Engineer: The target is a lipocalin-like domain-containing protein from Pedobacter: MSKSKIAPILLAFTALAFYACKKEVLTDKQAALQQLVGRWPLKYKIRTIEDGFGIRKDTTAYNPVDTLVFSADGKYIQTNKTVIKSGTFTLDEAGESITFSGTPALTQKFNYIRTNTIGLVVSDETDATGYVKVRTLTIDELSK

The starting design is a 73-residue minibinder: SERDRRARRNRRLADAREWLRDLQQALRELQRERREEGGSMSPEERQEVEADIREVQEYIRRNRAYIRRLEAQ

The two are predicted to dock like this:
Amino acid sequence: MSKSKIAPILLAFTALAFYACKKEVLTDKQAALQQLVGRWPLKYKIRTIEDGFGIRKDTTAYNPVDTLVFSADGKYIQTNKTVIKSGTFTLDEAGESITFSGTPALTQKFNYIRTNTIGLVVSDETDATGYVKVRTLTIDELSK
Amino acid sequence: SERDRRARRNRRLADAREWLRDLQQALRELQRERREEGGSMSPEERQEVEADIREVQEYIRRNRAYIRRLEAQ
């Protein structure tokens, strides 16, 4: 096998790999934005209560179901036949939280971002005043 | 996914074990109070400390049962 044939082939694979990596590599923020852009029905409020003895989960369906629409330019609307509210949003560099414009601005962590569901943390509180600690996590679940 | 489920279980185990340590410390503090201040307590104060000890002991038993359930998953 000729060493000169191996070198050009290896360089070509390296260039293709770098090109593919650049094309496929998004920052965490950019990847989160790409998943977020679109129409997201706000379907459920999910409350999870955890104490030292177990877990309880309480799911409430929204009625009506508003839709959150996120645009690539950082604008959002909340709509149900008409626009209910609108504004801008930003993501942190890690893609782990979203900040909605307002007075004051509202920042929420993502509990999860999946292909067809997003969980936004509404509150995450721990009551530790007694001997039993109680953690209550409330999320809004957006689902396509 | 199974990865997400395992991560939630591990977090819950860590939280439950931390609560167990807190409960065990509370029990030690109550037992020390009974031992060191018992002679100067009113009957009502003594009954309250004894009730708190029983309550914490019950919470330890329930918390250990929860930990065992999580470990079995």
């Amino acid at each position: 096998m000729s060493k000169s044939k191996i070198a050009p082939i290896l360089l070509a694979f390296t260039a293709l790999a770098f090109y593919a990596c650049k094309k496929e590599v998004l920052t965490d923020k950019q990847a989160a934005l790409q998943q977020l852009v679109g129409r997201w029905p706000l379907k459920y409020k999910i409350r999870t209560i955890e104490d030292g003895f177990g877990i309880r989960k309480d799911t409430t369906a929204y009625n009506p179901v508003d839709t959150l629409v996120f645009s690539a330019d950082g604008k959002y609307i909340q709509t149900n036949k008409t626009v209910i509210k609108s504004g801008t949003f930003t993501l942190d560099e890690a893609g782990e939280s979203i900040t909605f414009s307002g007075t004051p601005a509202l920042t929420q962590k993502f509990n999860y971002i999946r292909t067809n569901t997003i969980g936004l943390v509404v509150s995450d509180e721990t009551d530790a005043t007694g001997y039993v600690k109680v953690r209550t996590l409330t999320i809004d679940e957006l689902s396509k | 996914s199974e990865r997400d489920r395992r991560a939630r279980r591990n977090r819950r185990l860590a939280d439950a074990r931390e609560w167990l340590r807190d409960l065990q410390q509370a029990l030690r503090e109550l037992q020390r109070e009974r031992r060191e201040e018992g002679g100067s307590m009113s009957p009502e104060e003594r009954q309250e400390v004894e009730a708190d000890i029983r309550e914490v002991q019950e919470y330890i038993r329930r918390n250990r049962a929860y930990i065992r359930r999580l470990e079995a998953q």

Where does it sit?

Analyst: Its first helix runs past target R114, R135, E50 and K133. Its second lies against the target's G52–I55 stretch, and both reach target Y131. Every structure and binding effect here is computed, not measured.

Engineer: The first round is N10D+R12Y+W19L+E36D. R12 touches target I55, W19 lies against target E50, D51, G52 and K133, and N10 and E36 have no steady contact. What happens to predicted affinity?

Analyst: There is no discernible effect, so the start remains the baseline. The pose shifts: Y12 hydrogen-bonds to target E50 and takes over W19's partners, while L19 meets target Y131 and V132. D10 and D36 stay off the interface. One aromatic may be standing in for another.

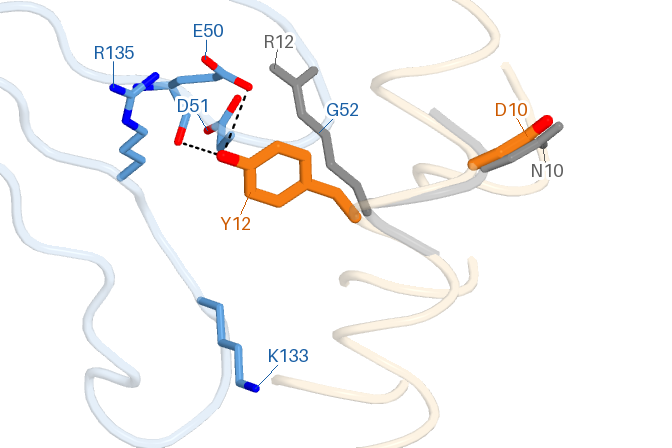
R12Y and N10D near target E50, G52 and K133, with old side chains gray, new ones orange and target residues blue. The close-ups each come from a single predicted structure, whose polar contacts are dashed; the text goes by what most predictions agree on, which may be fewer bonds.

Engineer: How does W19H alone, shrinking the ring against target E50–G52 and K133, alter the modelled interaction?

Analyst: It is diminished, and the binder has no reliable placement. Histidine probably covers too little of this patch.

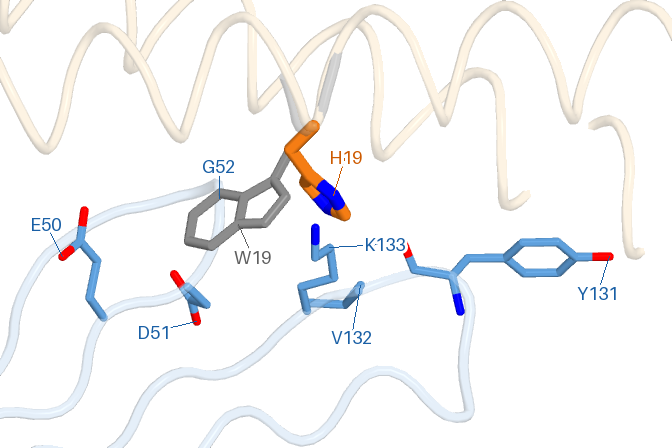
W19H beside target E50, D51, G52 and K133.

Engineer: D4 forms a salt bridge with target R114, and D52 touches target Y131. Any benefit from D4T+D52Y?

Analyst: None, it's a large predicted liability, and the pose becomes uncertain. Losing the charge pair or crowding Y131 could each be responsible.

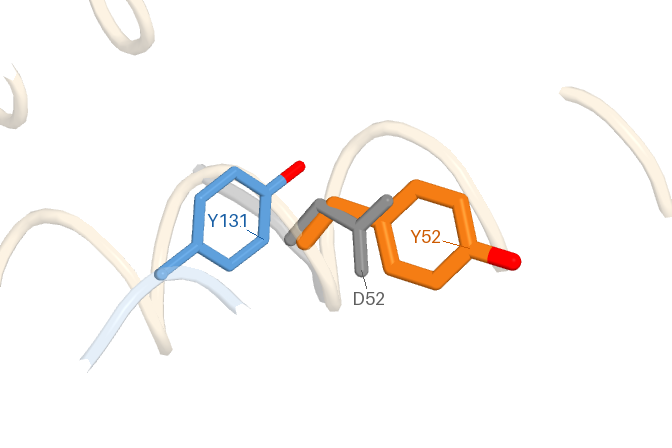
D52Y beside target Y131.

Engineer: R62 rests on target F53, and Y66 covers target G52 through I55. Would R62Q+Y66S lose grip?

Analyst: Yes, its predicted grip loosens sharply, with no dependable pose. Both side chains get shorter, which probably uncovers the F53 loop, though their shares can't be separated.

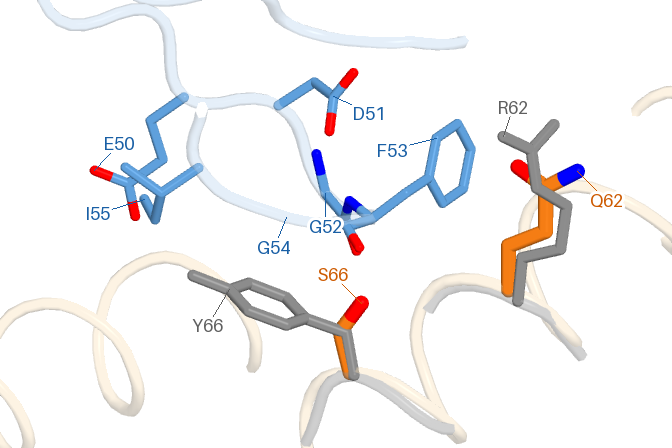
Y66S and R62Q along target G52, F53, G54 and I55.

Engineer: Y59 touches target F53, Y131 and V132. Does Y59N retain less affinity than the baseline?

Analyst: Yes, it is predicted to retain less, and its position is unclear. Asparagine is likely too short to span both target loops.

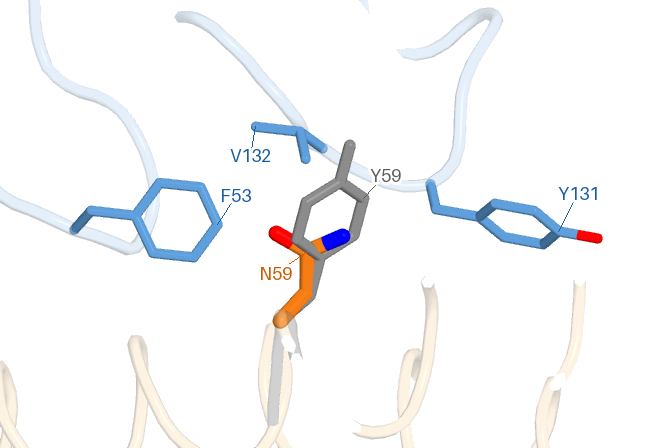
Y59N near target F53, Y131 and V132.

Engineer: Y66H puts a smaller ring against target G52 through I55. Better, worse or tie?

Analyst: Worse in the prediction, without a trustworthy pose. Glycines leave backbone exposed, and tyrosine's broad face may cover it better than histidine or serine can.

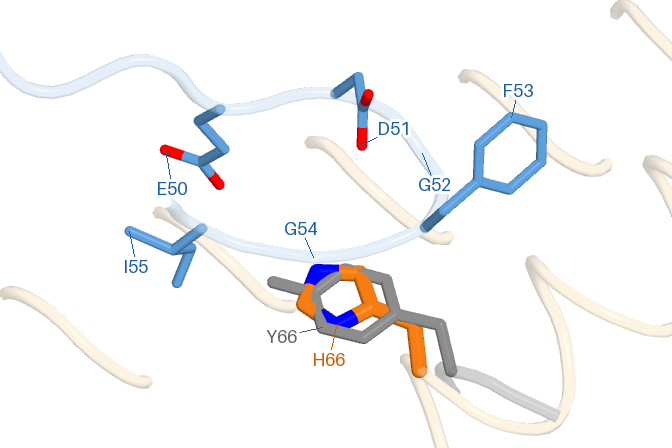
Y66H beside target G52, F53, G54 and I55.

Engineer: R12 leans on target I55. What does R12K do to affinity?

Analyst: Predicted affinity decreases, and the placement is unsettled. The charge is kept, so shape may matter: arginine and tyrosine both have flat groups that lysine lacks.

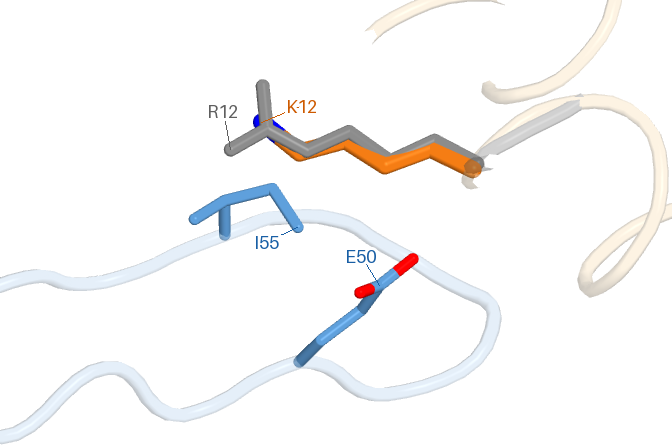
R12K near target E50 and I55.

Engineer: Next is R11Q+W19D+D52E+Y59L. R11 sits near like-charged target R135, W19 covers target E50–G52 and K133, and D52 and Y59 touch target Y131. How does the interaction change?

Analyst: It is greatly diminished in the prediction, leaving no credible pose. Two aromatics go, and D19 would bring an acid near target E50 and D51, but no single change can be blamed.

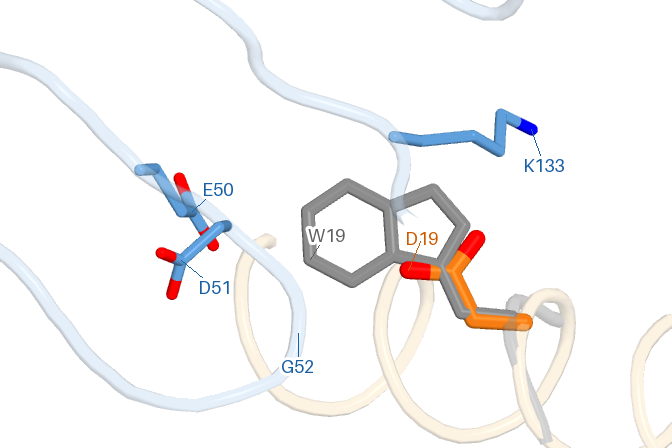
W19D near target E50, D51, G52 and K133.

Engineer: D4 pairs with target R114, R11 and D15 face like charges at target R135 and E50, and L30 grazes target Y131. Any benefit from D4A+R11Y+D15Y+L30D?

Analyst: None, it's a predicted liability with an unresolved pose. Losing the salt bridge and charging a hydrophobic position may outweigh any relief from repulsion.

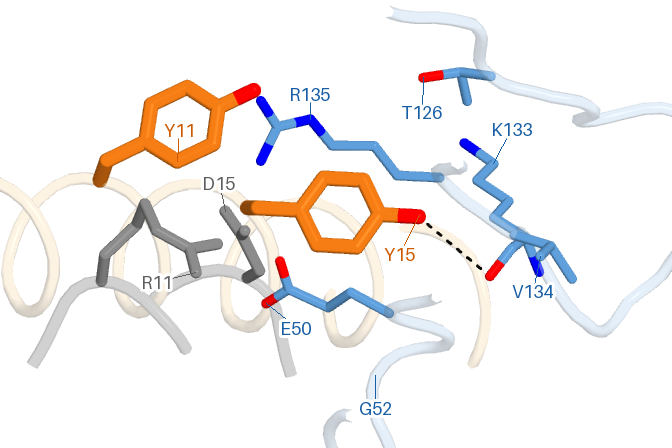
D15Y and R11Y near target E50, K133 and R135.

Engineer: D15 is close to target E50, and D22 makes a salt bridge with target K133. Would D15E+D22F lose grip?

Analyst: No, its predicted grip stays about the same, and the baseline stands. E15 still faces E50's negative charge, and F22 only brushes target Y131. The salt bridge appears dispensable.

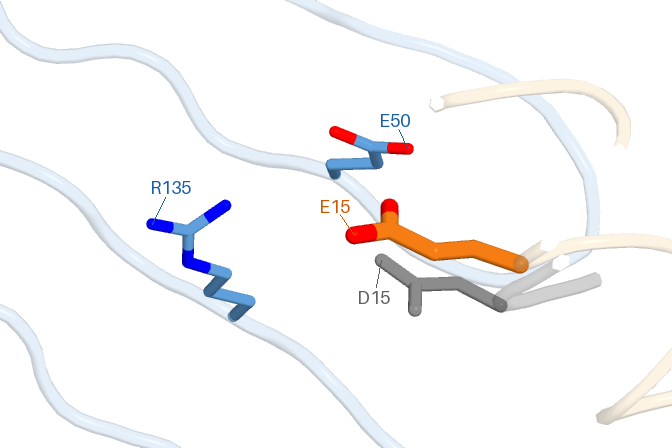
D15E near target E50 and R135.

Engineer: R11Q+W19D+D52E+Y59N revisits the residues by target R135, the G52 loop and Y131. Does it retain less affinity?

Analyst: Yes, far less is predicted, and no pose is convincing. With either leucine or asparagine at binder position 59, this combination fares badly.

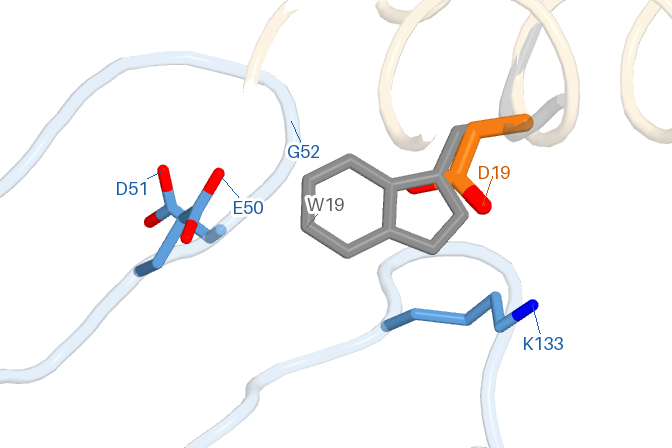
W19D beside target E50, D51, G52 and K133.

Engineer: Y59F removes just the hydroxyl from the ring touching target F53, Y131 and V132. Better, worse or tie?

Analyst: Worse, as computed, with the placement in doubt. The hydroxyl seems to matter, but Y59 shows no hydrogen bond to the target, so the contacts don't explain it.

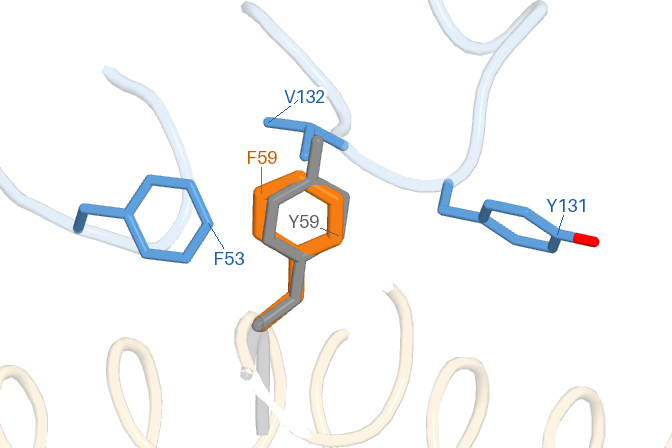
Y59F among target F53, Y131 and V132.

Engineer: R12 touches target I55, and Y59 spans target F53 and Y131. What is the effect of R12Q+Y59L?

Analyst: Predicted affinity decreases, with no clear binding position. Either change could contribute, and the result fits a preference for tyrosine at binder position 59.

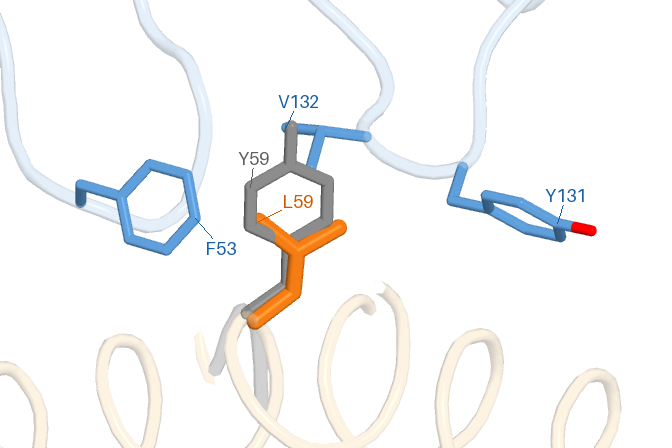
Y59L near target F53, Y131 and V132.

Engineer: How does R12Y+D15F alter the interaction, replacing the arginine on target I55 and the acid near target E50?

Analyst: The predicted interaction is enhanced, and this becomes the baseline. Y12 lies against target E50 and I55, and F15 against target E50, K133 and R135. A repulsion disappears, and the rings probably cover the nonpolar stems of those charged side chains. Neither change is tested alone.

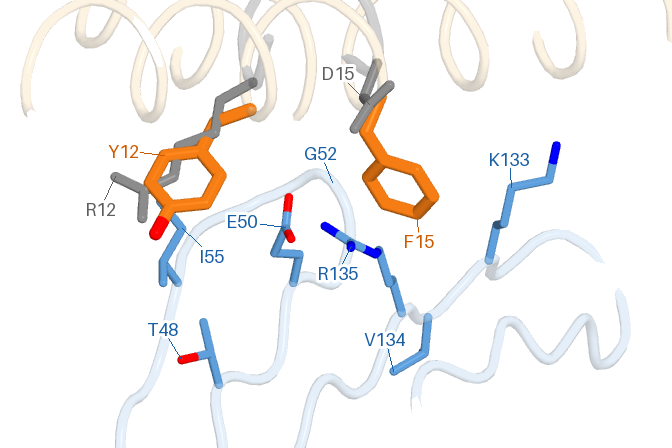
D15F and R12Y near target E50, I55, K133 and R135.

Engineer: In this baseline, D52 touches and hydrogen-bonds to target Y131. Any benefit from D52N?

Analyst: No predicted benefit, no harm, so D52 stays. N52 keeps the contact without the hydrogen bond, suggesting that neither bond nor charge is essential.

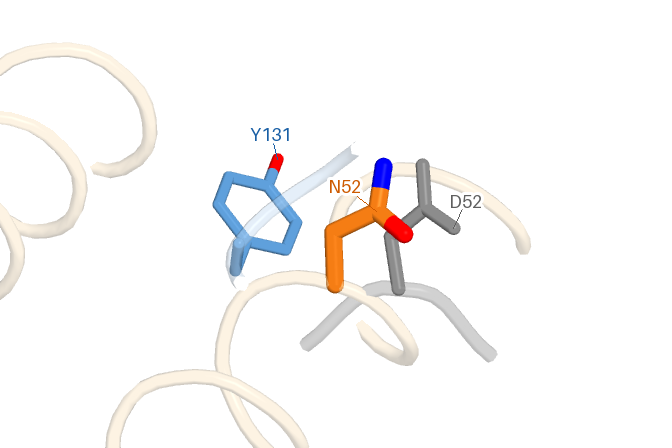
D52N beside target Y131.

Engineer: D52 bonds to target Y131, and N63 to the backbone of target G52. Would D52Y+N63Y lose grip?

Analyst: Yes, its modelled grip loosens greatly, and the pose is no longer reliable. Both sites may be too tight for rings. D52Y now figures in two large losses, though never alone.

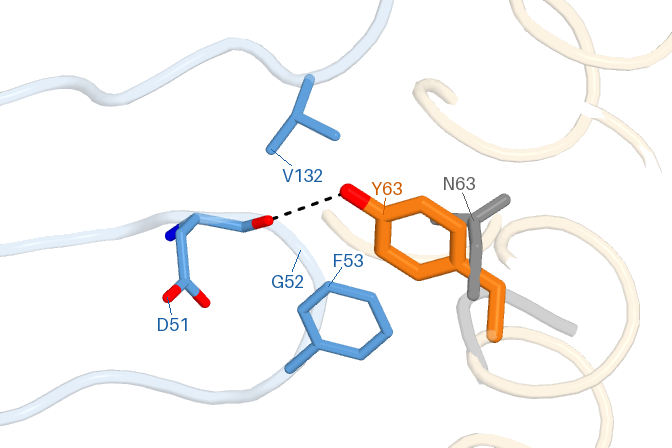
N63Y near target D51, G52, F53 and V132.

Engineer: W19 now lies against target G52, F53, V132 and K133. Does W19N retain less affinity than the baseline?

Analyst: No, it is predicted to hold far more, and it becomes the baseline. N19 touches target K133 and hydrogen-bonds to its backbone, while binder L23 gains contact with target Y131. With Y12 and F15 covering the neighboring surface, a small amide may let the helix seat better. Histidine and aspartate were tried without those rings, so the comparison is imperfect.

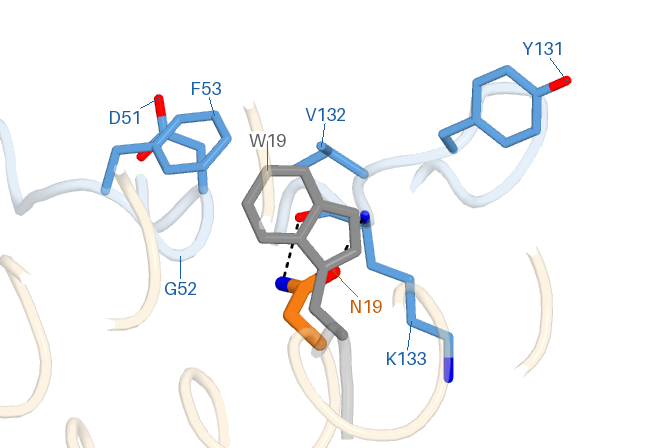
W19N near target G52, F53, V132 and K133.

Engineer: A26 sits against target Y131. Is A26V better, worse or a tie?

Analyst: Worse, by prediction. V26 still touches Y131, but binder N63 loses its hydrogen bond to the target G52 backbone and merely rests there. The added bulk probably nudges the binder out of position.

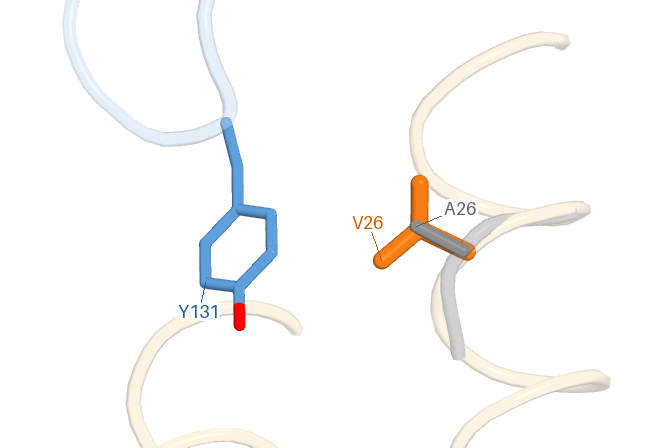
A26V beside target Y131.

Engineer: Then comes R8E+R11K+D22F+E58S. R8 faces like charges at target K57 and R114, and R11 at target R135. D22 pairs with target K133, and E58 has no steady contact. What happens to affinity?

Analyst: Predicted affinity increases, and these changes are kept. E8 forms salt bridges with target K57 and R114, K11 hydrogen-bonds to the target N111 backbone, and F22 nestles against target A128, Y131, V132 and K133. S58 stays off the interface. Binder Y12 also gains a hydrogen bond to target K57, F15 reaches target T126, and N19 meets target G52. Turning repulsion into attraction plausibly helps, as may F22's fuller contact in this setting, but the credit can't be divided.

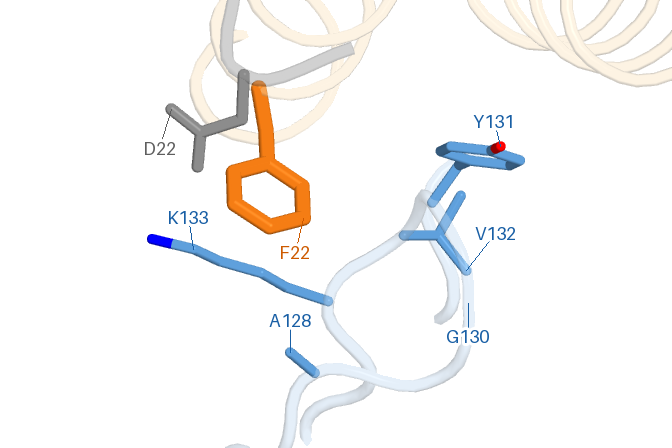
D22F near target A128, Y131, V132 and K133.

Engineer: Which design is best overall?

Analyst: That one, carrying R8E+R11K+R12Y+D15F+W19N+D22F+E58S. It is predicted to bind far better than the start, with a confidently modelled interface: SERDRRAERNKYLAFARENLRFLQQALRELQRERREEGGSMSPEERQEVEADIREVQSYIRRNRAYIRRLEAQ

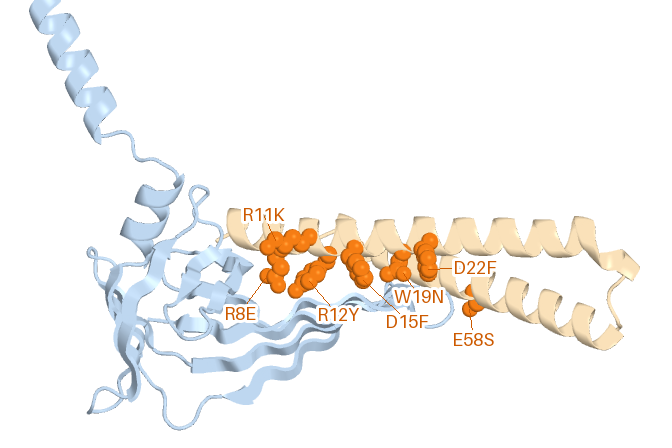
The final complex, with the target pale blue, the binder pale orange and side chains that differ from the start as orange spheres.

Engineer: What does this target want from a binder?

Analyst: On the binder's first helix, the predictions favor acids at 4 and 8 facing target R114 and K57, and aromatics at 12, 15 and 22 over the surface around target E50, K133 and Y131. With Y12 and F15 present, they favor asparagine at 19 for the target K133 backbone, the largest single gain. Target Y131 suits leucines at 23 and 30 and a small alanine at 26.

On the second helix, they favor tyrosines at 59 and 66 around target F53, asparagine at 63 for the target G52 backbone, and aspartate or asparagine at 52. They argue against replacing those tyrosines, adding bulk at 26 and, less certainly, placing rings at 52 or 63 or leaving like charges facing the target.